The target was the DoxX protein from Actinomycetes.

Target sequence: MKLRNLPTRLATGAFILHSGLEKWRGDEATAQALHGMASGTFPVLKGLRPTEFLRTLSVGEIALGAALLSPTVSTGVAGAALTGFSGSLLATYLRTPGLTKPGSVWPTPDGLGISKDVWMLGIGLGLLADALTRSAAEKLPTRS

Starting minibinder: GLKSIAKRLFKEMLKEAKKALEDVKDSGGDDEDKIATLIDNLFFLVFAAFTYYTVSYVDEASN

In silico complex, binder last:
């Protein structure tokens, strides 16, 4: 794990891991709320029961948090996964009525929590861009 | 179990991403709503793939 990525990976990894662990213990009301919101953006989720969705989401978040915290997981893999996760949250945030103020992208009180997770999209893209830049540099022949 | 659910979700999202891509192609790339749908589905596909891979890895390690 590169030193320049350590603050971002530790912060996002710890937060997401904790969030995933909390979702694993989530009740039926939490499952119904999260499933209802997410399935409004991604209709394929309507094929899952709310508890099936919550457990699957929980495992995905735990895995993402662990990957961000693990020095053995490449920055590219962690960055791609964080980008997919946060990009999905952005889509859900923008498409769910009541989370944004009228005519804006800024959150209502109901949208404040998820809006904070949207900023991780920038972090995920940054990690991915760093990994892709380094991969390209490694493939370039060294001139003697 | 979770592996079969994660696999089903990944497969369904792959189908949705392909449909969204075809919709963008059919519109000639001029439909902003279809482009946004494709981008959203690609984000979710990446996370779904990561989740399925992780669940599959854990399942193999448990056997």

All the structures and binding outcomes that follow were computed, and none was measured.

We begin with the binder mutations N41F+F47Y, which gave much lower predicted affinity than the starting design, our first reference. N41 had only grazed the target's F42, whereas F47 had lain against the target's G60, G84 and F85. The variant could not be placed reliably on the target. Glycines let a ring come close to the backbone, so there may have been no room for a tyrosine hydroxyl, though N41F could also have contributed.

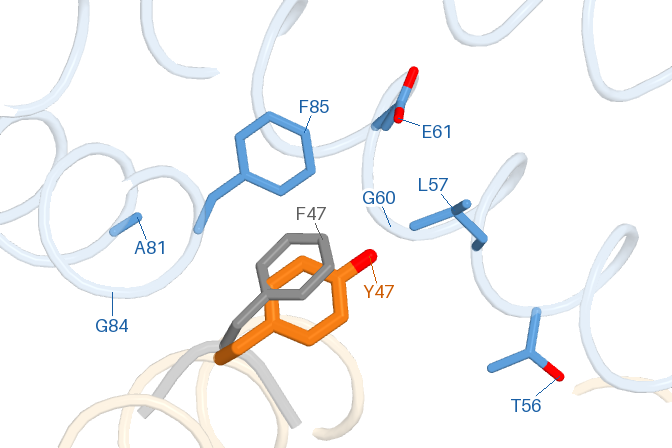
F47Y is shown near the target's G60, G84 and F85, with the old side chain in gray, the new one in orange and target residues in blue. Here and below, any dashes link polar atoms that lie close in one sampled model; the discussion ignores those that don't recur across predictions.

F44H+F50I underperformed badly in silico. The binder's F44 had packed against the target's F42 and L45, with a backbone hydrogen bond to S88, and its F50 had covered the target's A63, L64, A67 and A81. No dependable binding mode emerged. A more polar ring at one position and a smaller, branched side chain at the other plausibly suited these nonpolar patches less well.

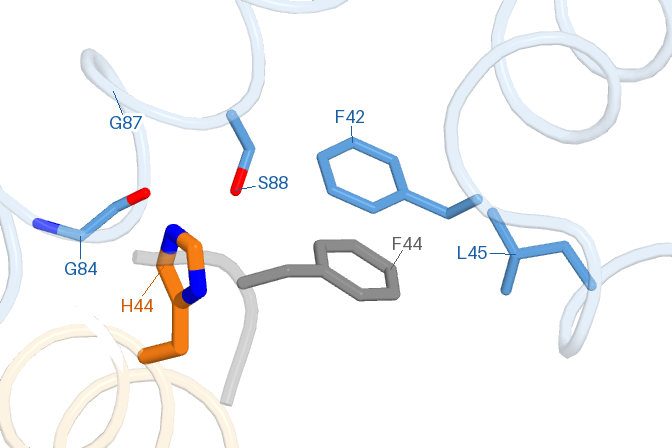
F44H appears beside the target's F42, L45 and S88.

For L9G+D40R, the predicted effect was strongly negative. L9 had rested on the target's L45, while D40 had touched the target's A91 and formed a salt bridge with R95. The new complex was too uncertain to read. Glycine removes a side chain and tends to loosen a helix, and arginine would bring positive charge near the target's R95, so either could have been responsible.

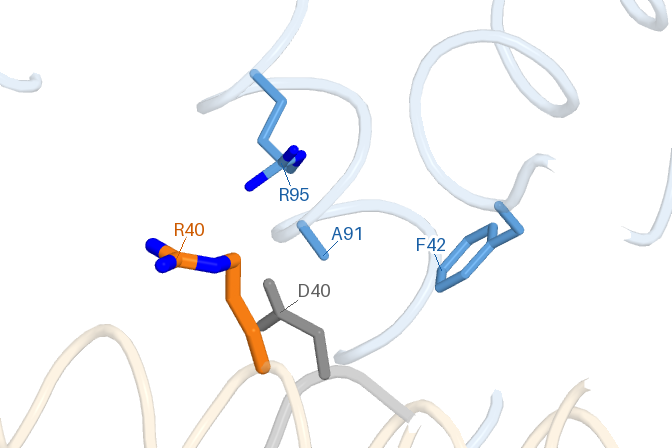
D40R is drawn with the target's F42, A91 and R95.

D40L+F44M+F50Y made a far poorer predicted binder, with no trustworthy placement. It removed the binder's charge facing the target's R95, replaced the ring on the target's F42 and L45 with a flexible chain, and added a hydroxyl at the nonpolar patch around the target's L64. Their costs could not be separated.

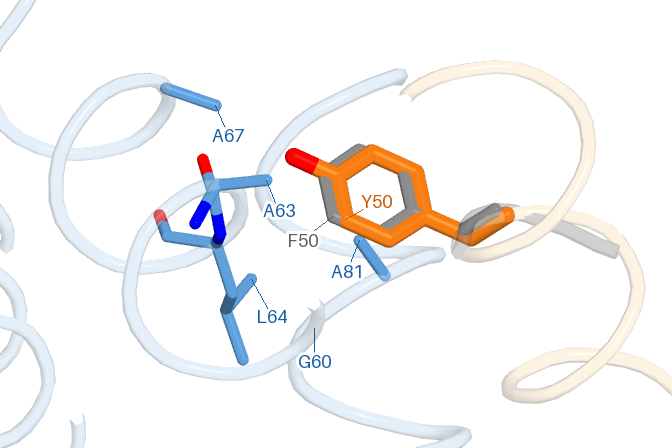
F50Y is shown among the target's A63, L64, A67 and A81.

R8G+F43W was predicted to be very harmful. R8 had only skimmed the target's G47, L48 and E52, but F43 had fitted against the target's T83, G84, G87 and L121. The variant's own contacts could not be established. Tryptophan may have been too large for that site, or glycine may have destabilized the binder's first helix.

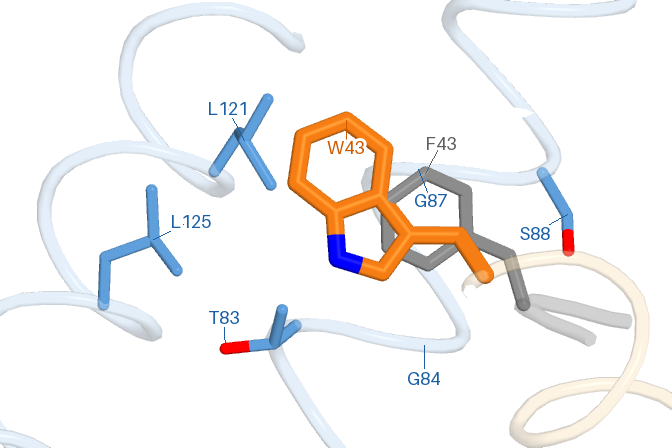
F43W is seen with the target's T83, G84, G87 and L121.

With L2Y+F50I, predicted affinity was much lower. L2 had leaned on the target's W24 and R55, and F50 on the patch around the target's L64, but the variant found no convincing orientation. F50I had now appeared in two large losses, which suggested that isoleucine could not replace the broad ring, although it was never tested alone.

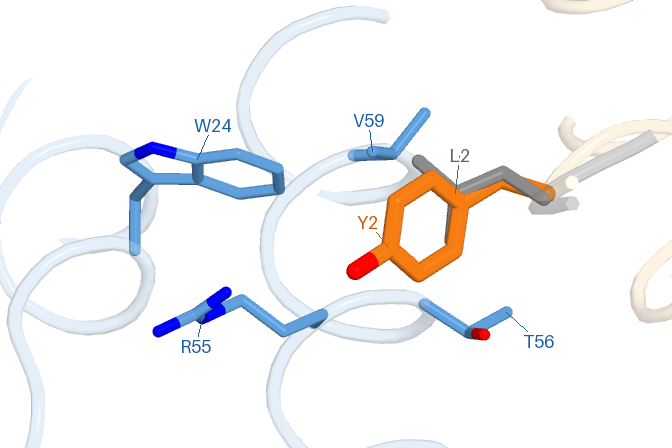
L2Y is displayed next to the target's W24, R55, T56 and V59.

F43W+F44S underperformed the reference by a wide margin in silico and left no reliable complex to inspect. It enlarged the binder's ring over the target's G84 and G87 and removed the neighboring ring from the target's F42 and L45. Crowding at one site and lost hydrophobic contact at the other were both reasonable explanations.

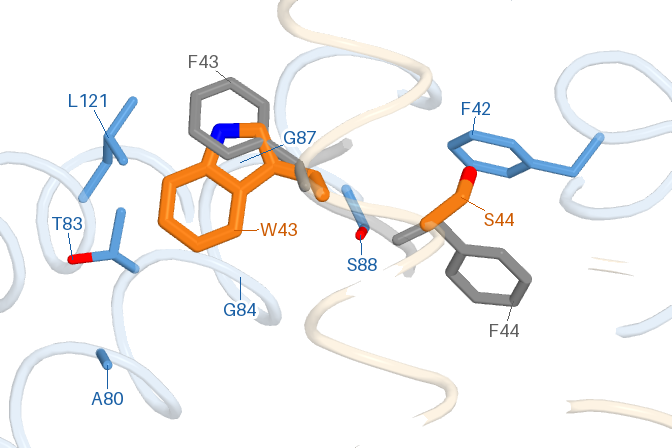
F43W+F44S is laid onto the earlier design's pose, near the target's F42, G84, G87 and S88.

The predicted effect of F43P+T51V was sharply negative. F43 had covered the surface around the target's G84, and T51 had sat on the target's G60; where their replacements lay was unclear. Proline lacks a backbone amide hydrogen and may have distorted the binder's second helix as well as removing a ring, but the share of T51V remained unknown.

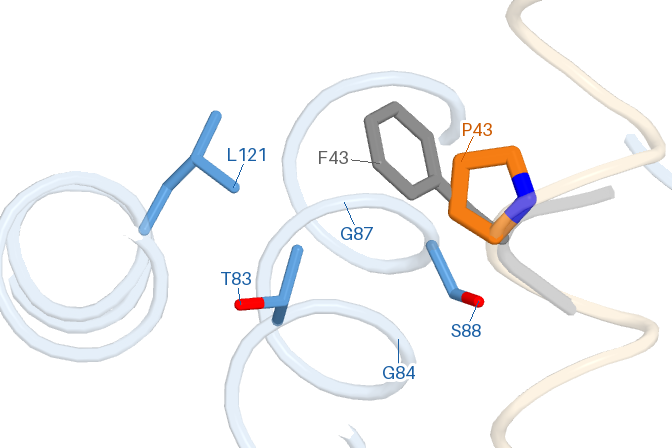
F43P is drawn beside the target's T83, G84, G87 and L121.

L2F+E12A+M13Q gave higher predicted affinity and became the reference. F2 kept the leucine's contacts with the target's W24 and R55 and also reached T56 and V59. A12 still packed against the target's V44, while Q13 only brushed it, and the binder's I5 shifted from the target's E52 to T56. The ring's wider reach may have helped, but no single mutation could take the credit. All three were carried forward.

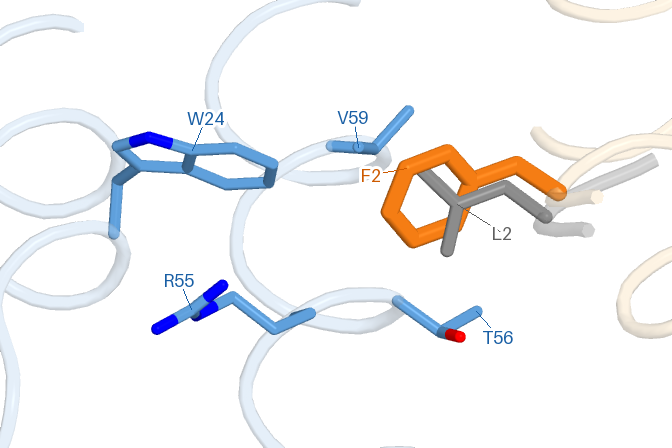
L2F is shown with the target's W24, R55, T56 and V59.

D33E+A36F was predicted to be helpful, and both mutations joined the reference. D33 had made no lasting contact, whereas E33, longer by one methylene, formed a salt bridge with the target's R95. F36, like the alanine before it, hardly met that arginine. The new charge pair offered one explanation, though glutamate also favors helices more than aspartate does, and A36F may have contributed.

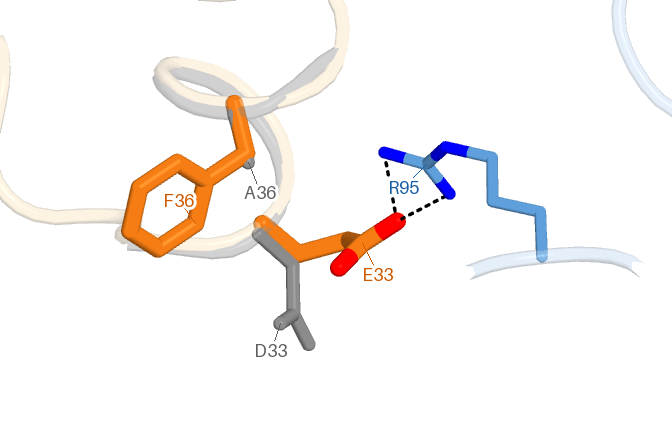
D33E+A36F appears alongside the target's R95.

F2D+L9V+V46Y was a much poorer predicted binder than this new reference, and its position on the target was unresolved. Aspartate replaced the ring that had spanned the target's W24, R55, T56 and V59. Valine shortened the side chain lying on the target's V44, L45 and L48, and tyrosine added bulk where V46 had met the target's G84. Lost packing and crowding could both have played a part.

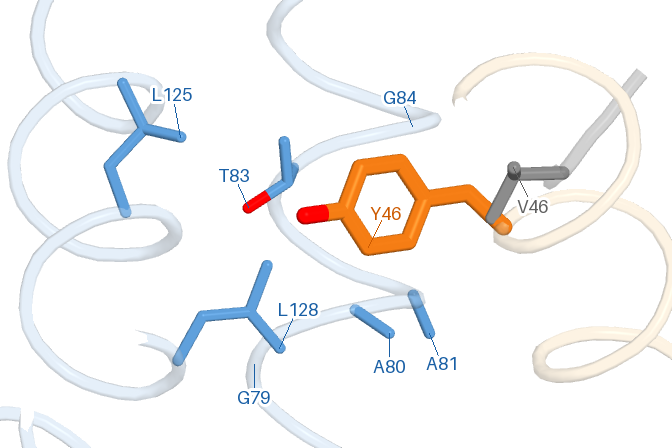
V46Y is superimposed on the earlier design's pose, near the target's A80, A81, T83 and G84.

Predicted affinity was far lower for F2W+D40I. W2 held on to the target's W24 and R55 but lost T56 and V59, so the larger ring reached less of the site. I40 kept contact with the target's A91 and added F42, but gave up the salt bridge to R95. The binder's L9 also parted from the target's L48. Either bulkier side chain may have disturbed the fit.

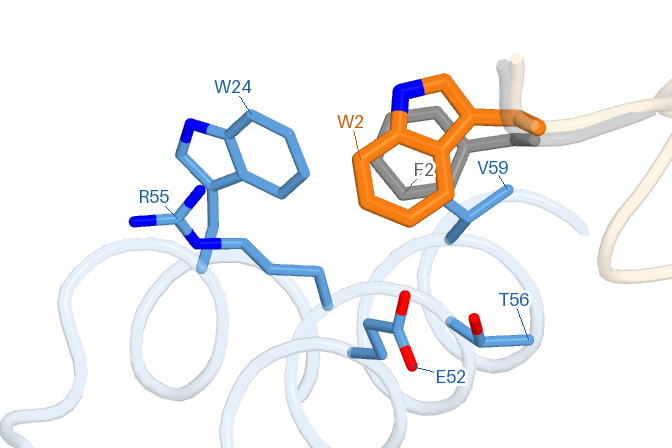
F2W is seen beside the target's W24, R55, T56 and V59.

F2I+D40A outperformed the reference in silico and replaced it. I2 touched only the target's R55 and V59, and A40 exchanged the target's A91 and R95 for F42. Meanwhile, the binder's F36 settled onto the target's A91, L94 and R95, although its L9 and F43 lost the target's L48 and L121, respectively. A small residue at position 40 may have let F36 move in. The salt bridge from D40 was evidently dispensable in this setting, where E33 also paired with the target's R95.

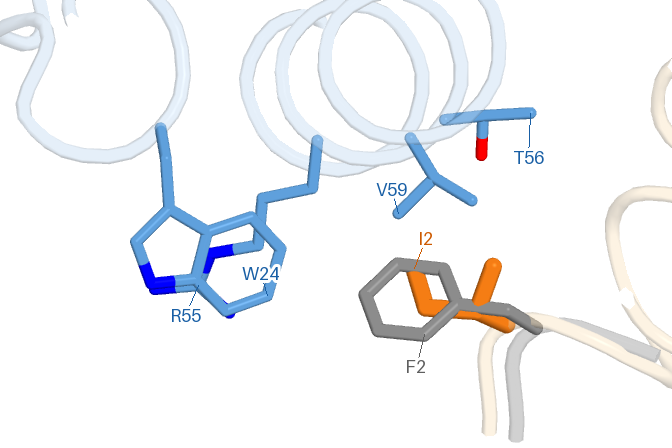
F2I is drawn with the target's W24, R55, T56 and V59.

I2L+T51V had a negative predicted effect. L2 stayed on the target's V59 but traded R55 for T56. Where T51 had packed against the target's G60, V51 only grazed G60 and T56, and a new contact between the binder's F44 and the target's V44 did not compensate. Both swaps roughly preserved size, which suggested that exact shape at position 2, or the threonine hydroxyl, mattered.

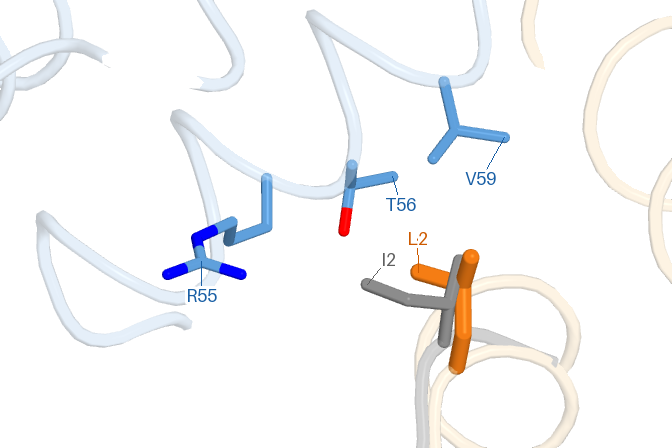
I2L is shown near the target's R55, T56 and V59.

I5N+A12F+F44L was predicted to be highly harmful. N5 remained on the target's L48 and E52, and F12 on V44. L44 kept the target's F42 and S88 but no longer reached L45. Elsewhere, the binder's L9 lost the target's V44, while its R8 gained a hydrogen bond to the target's G47 backbone and its F47 reached the target's L64. Poorer hydrophobic cover of the target's V44, L45 and L48 may have outweighed those additions.

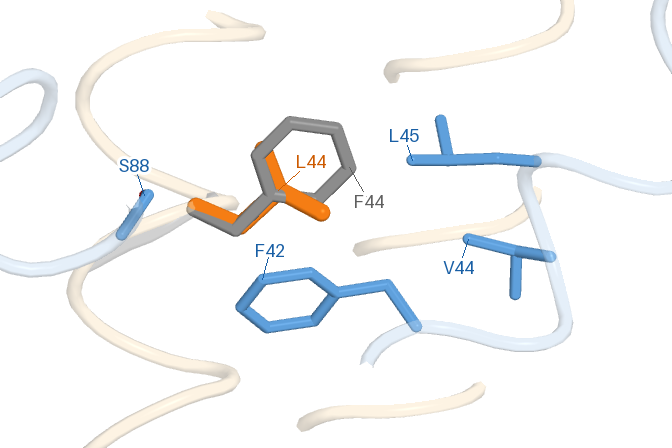
F44L appears with the target's F42, V44, L45 and S88.

V46F+F47H underperformed severely in silico. F46 lay on the target's A80 and A81 instead of G84, and H47 retained the target's F85 but lost G60 and G84. The binder's F44 picked up the target's V44. Both mutated positions had thus left the glycines, consistent with a need for close, nonpolar packing there.

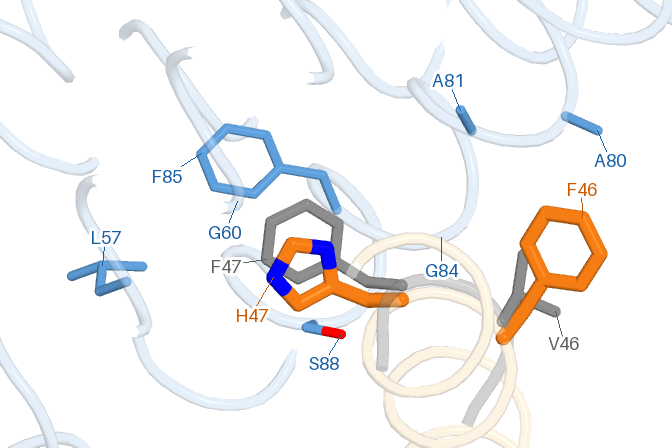
V46F+F47H is displayed among the target's G60, A80, A81, G84 and F85.

I5E+T51A+T54M lowered predicted affinity greatly. I5 had packed against the target's L48 and E52, whereas E5 put a negative charge near that same glutamate. A51 scarcely reached the target's G60, and M54 kept the threonine's contact with the target's A63. The binder's I2 lost the target's R55, while its F47 gained L64. Charge repulsion was a likely cost, perhaps compounded by looser packing at position 51.

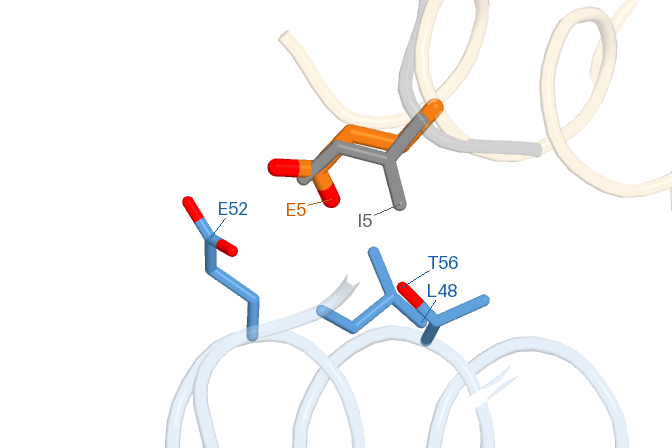
I5E is drawn next to the target's L48, E52 and T56.

E33D+F44L made a poorer predicted binder. D33 preserved the salt bridge with the target's R95. L44 kept the target's F42 and the backbone hydrogen bond to S88, but stopped packing against L45 and S88. The binder's A12 also left the target's V44, although its R8 gained a salt bridge to the target's E52 and its F47 touched L64. Both variants containing F44L had lost the target's L45, hinting that the ring's reach mattered.

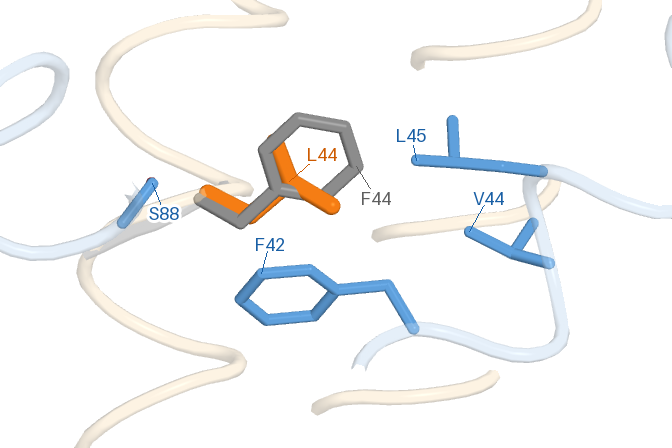
F44L is seen near the target's F42, V44, L45 and S88.

For V46N+T51Q, the predicted effect was large and negative. N46 stayed on the target's G84 and added a hydrogen bond to the backbone of A80. Q51 stayed on the target's G60, and both packed against T56 and hydrogen bonded to its backbone. The contacts alone did not explain the loss. Possibly, stripping water from the amides cost more than their new bonds returned.

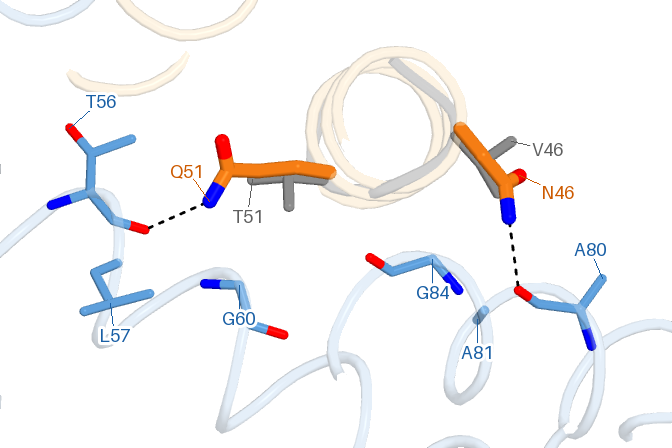
V46N+T51Q is shown with the target's T56, G60, A80 and G84.

The best design overall was therefore the reference established by F2I+D40A. It differed from the start by L2I+E12A+M13Q+D33E+A36F+D40A, had much higher predicted affinity, and its interface was modelled with confidence.

Final minibinder: GIKSIAKRLFKAQLKEAKKALEDVKDSGGDDEEKIFTLIANLFFLVFAAFTYYTVSYVDEASN

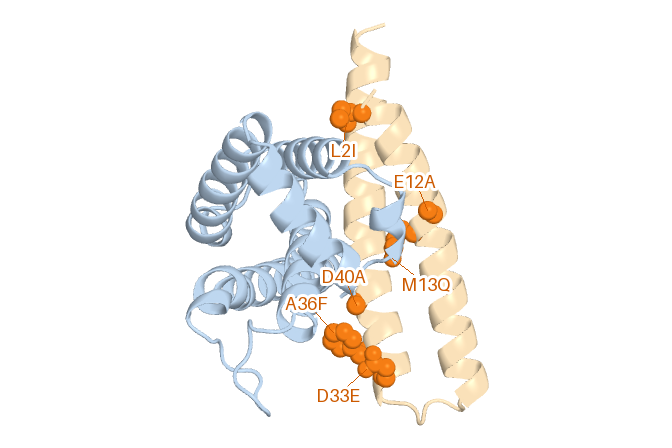
The whole final complex is shown with the target in pale blue, the binder in pale orange and the side chains that differ from the start as orange spheres.

So what did this target want from a binder? Mutations always came in groups, so the preferences at single positions remain inferences. Above all, the predictions favored a phenylalanine-rich face on the binder's second helix: F43 on the target's T83, G84 and G87; F44 on its F42, L45 and S88; F47 on its G60, G84 and F85; and F50 on its A63, L64, A67 and A81. Beside those rings, the binder's compact V46, T51 and T54 met the target's G84, G60 and A63, respectively.

Around that core, the predictions favored glutamate at binder position 33 to pair with the target's R95, together with phenylalanine at 36 and a small alanine at 40. On the first helix, they favored nonpolar side chains: I2 against the target's R55 and V59, and I5, L9 and A12 along its V44, L45 and L48.

The predictions argued against replacing any of the four core phenylalanines, even with another aromatic residue, and against bulky or amide side chains facing the target's glycines. They also disfavored glycine or proline within the binder's helices and like charges near the target's E52 or R95. Added hydrogen bonds did not ensure a better predicted binder, and every variant that improved had left the core's residues in place.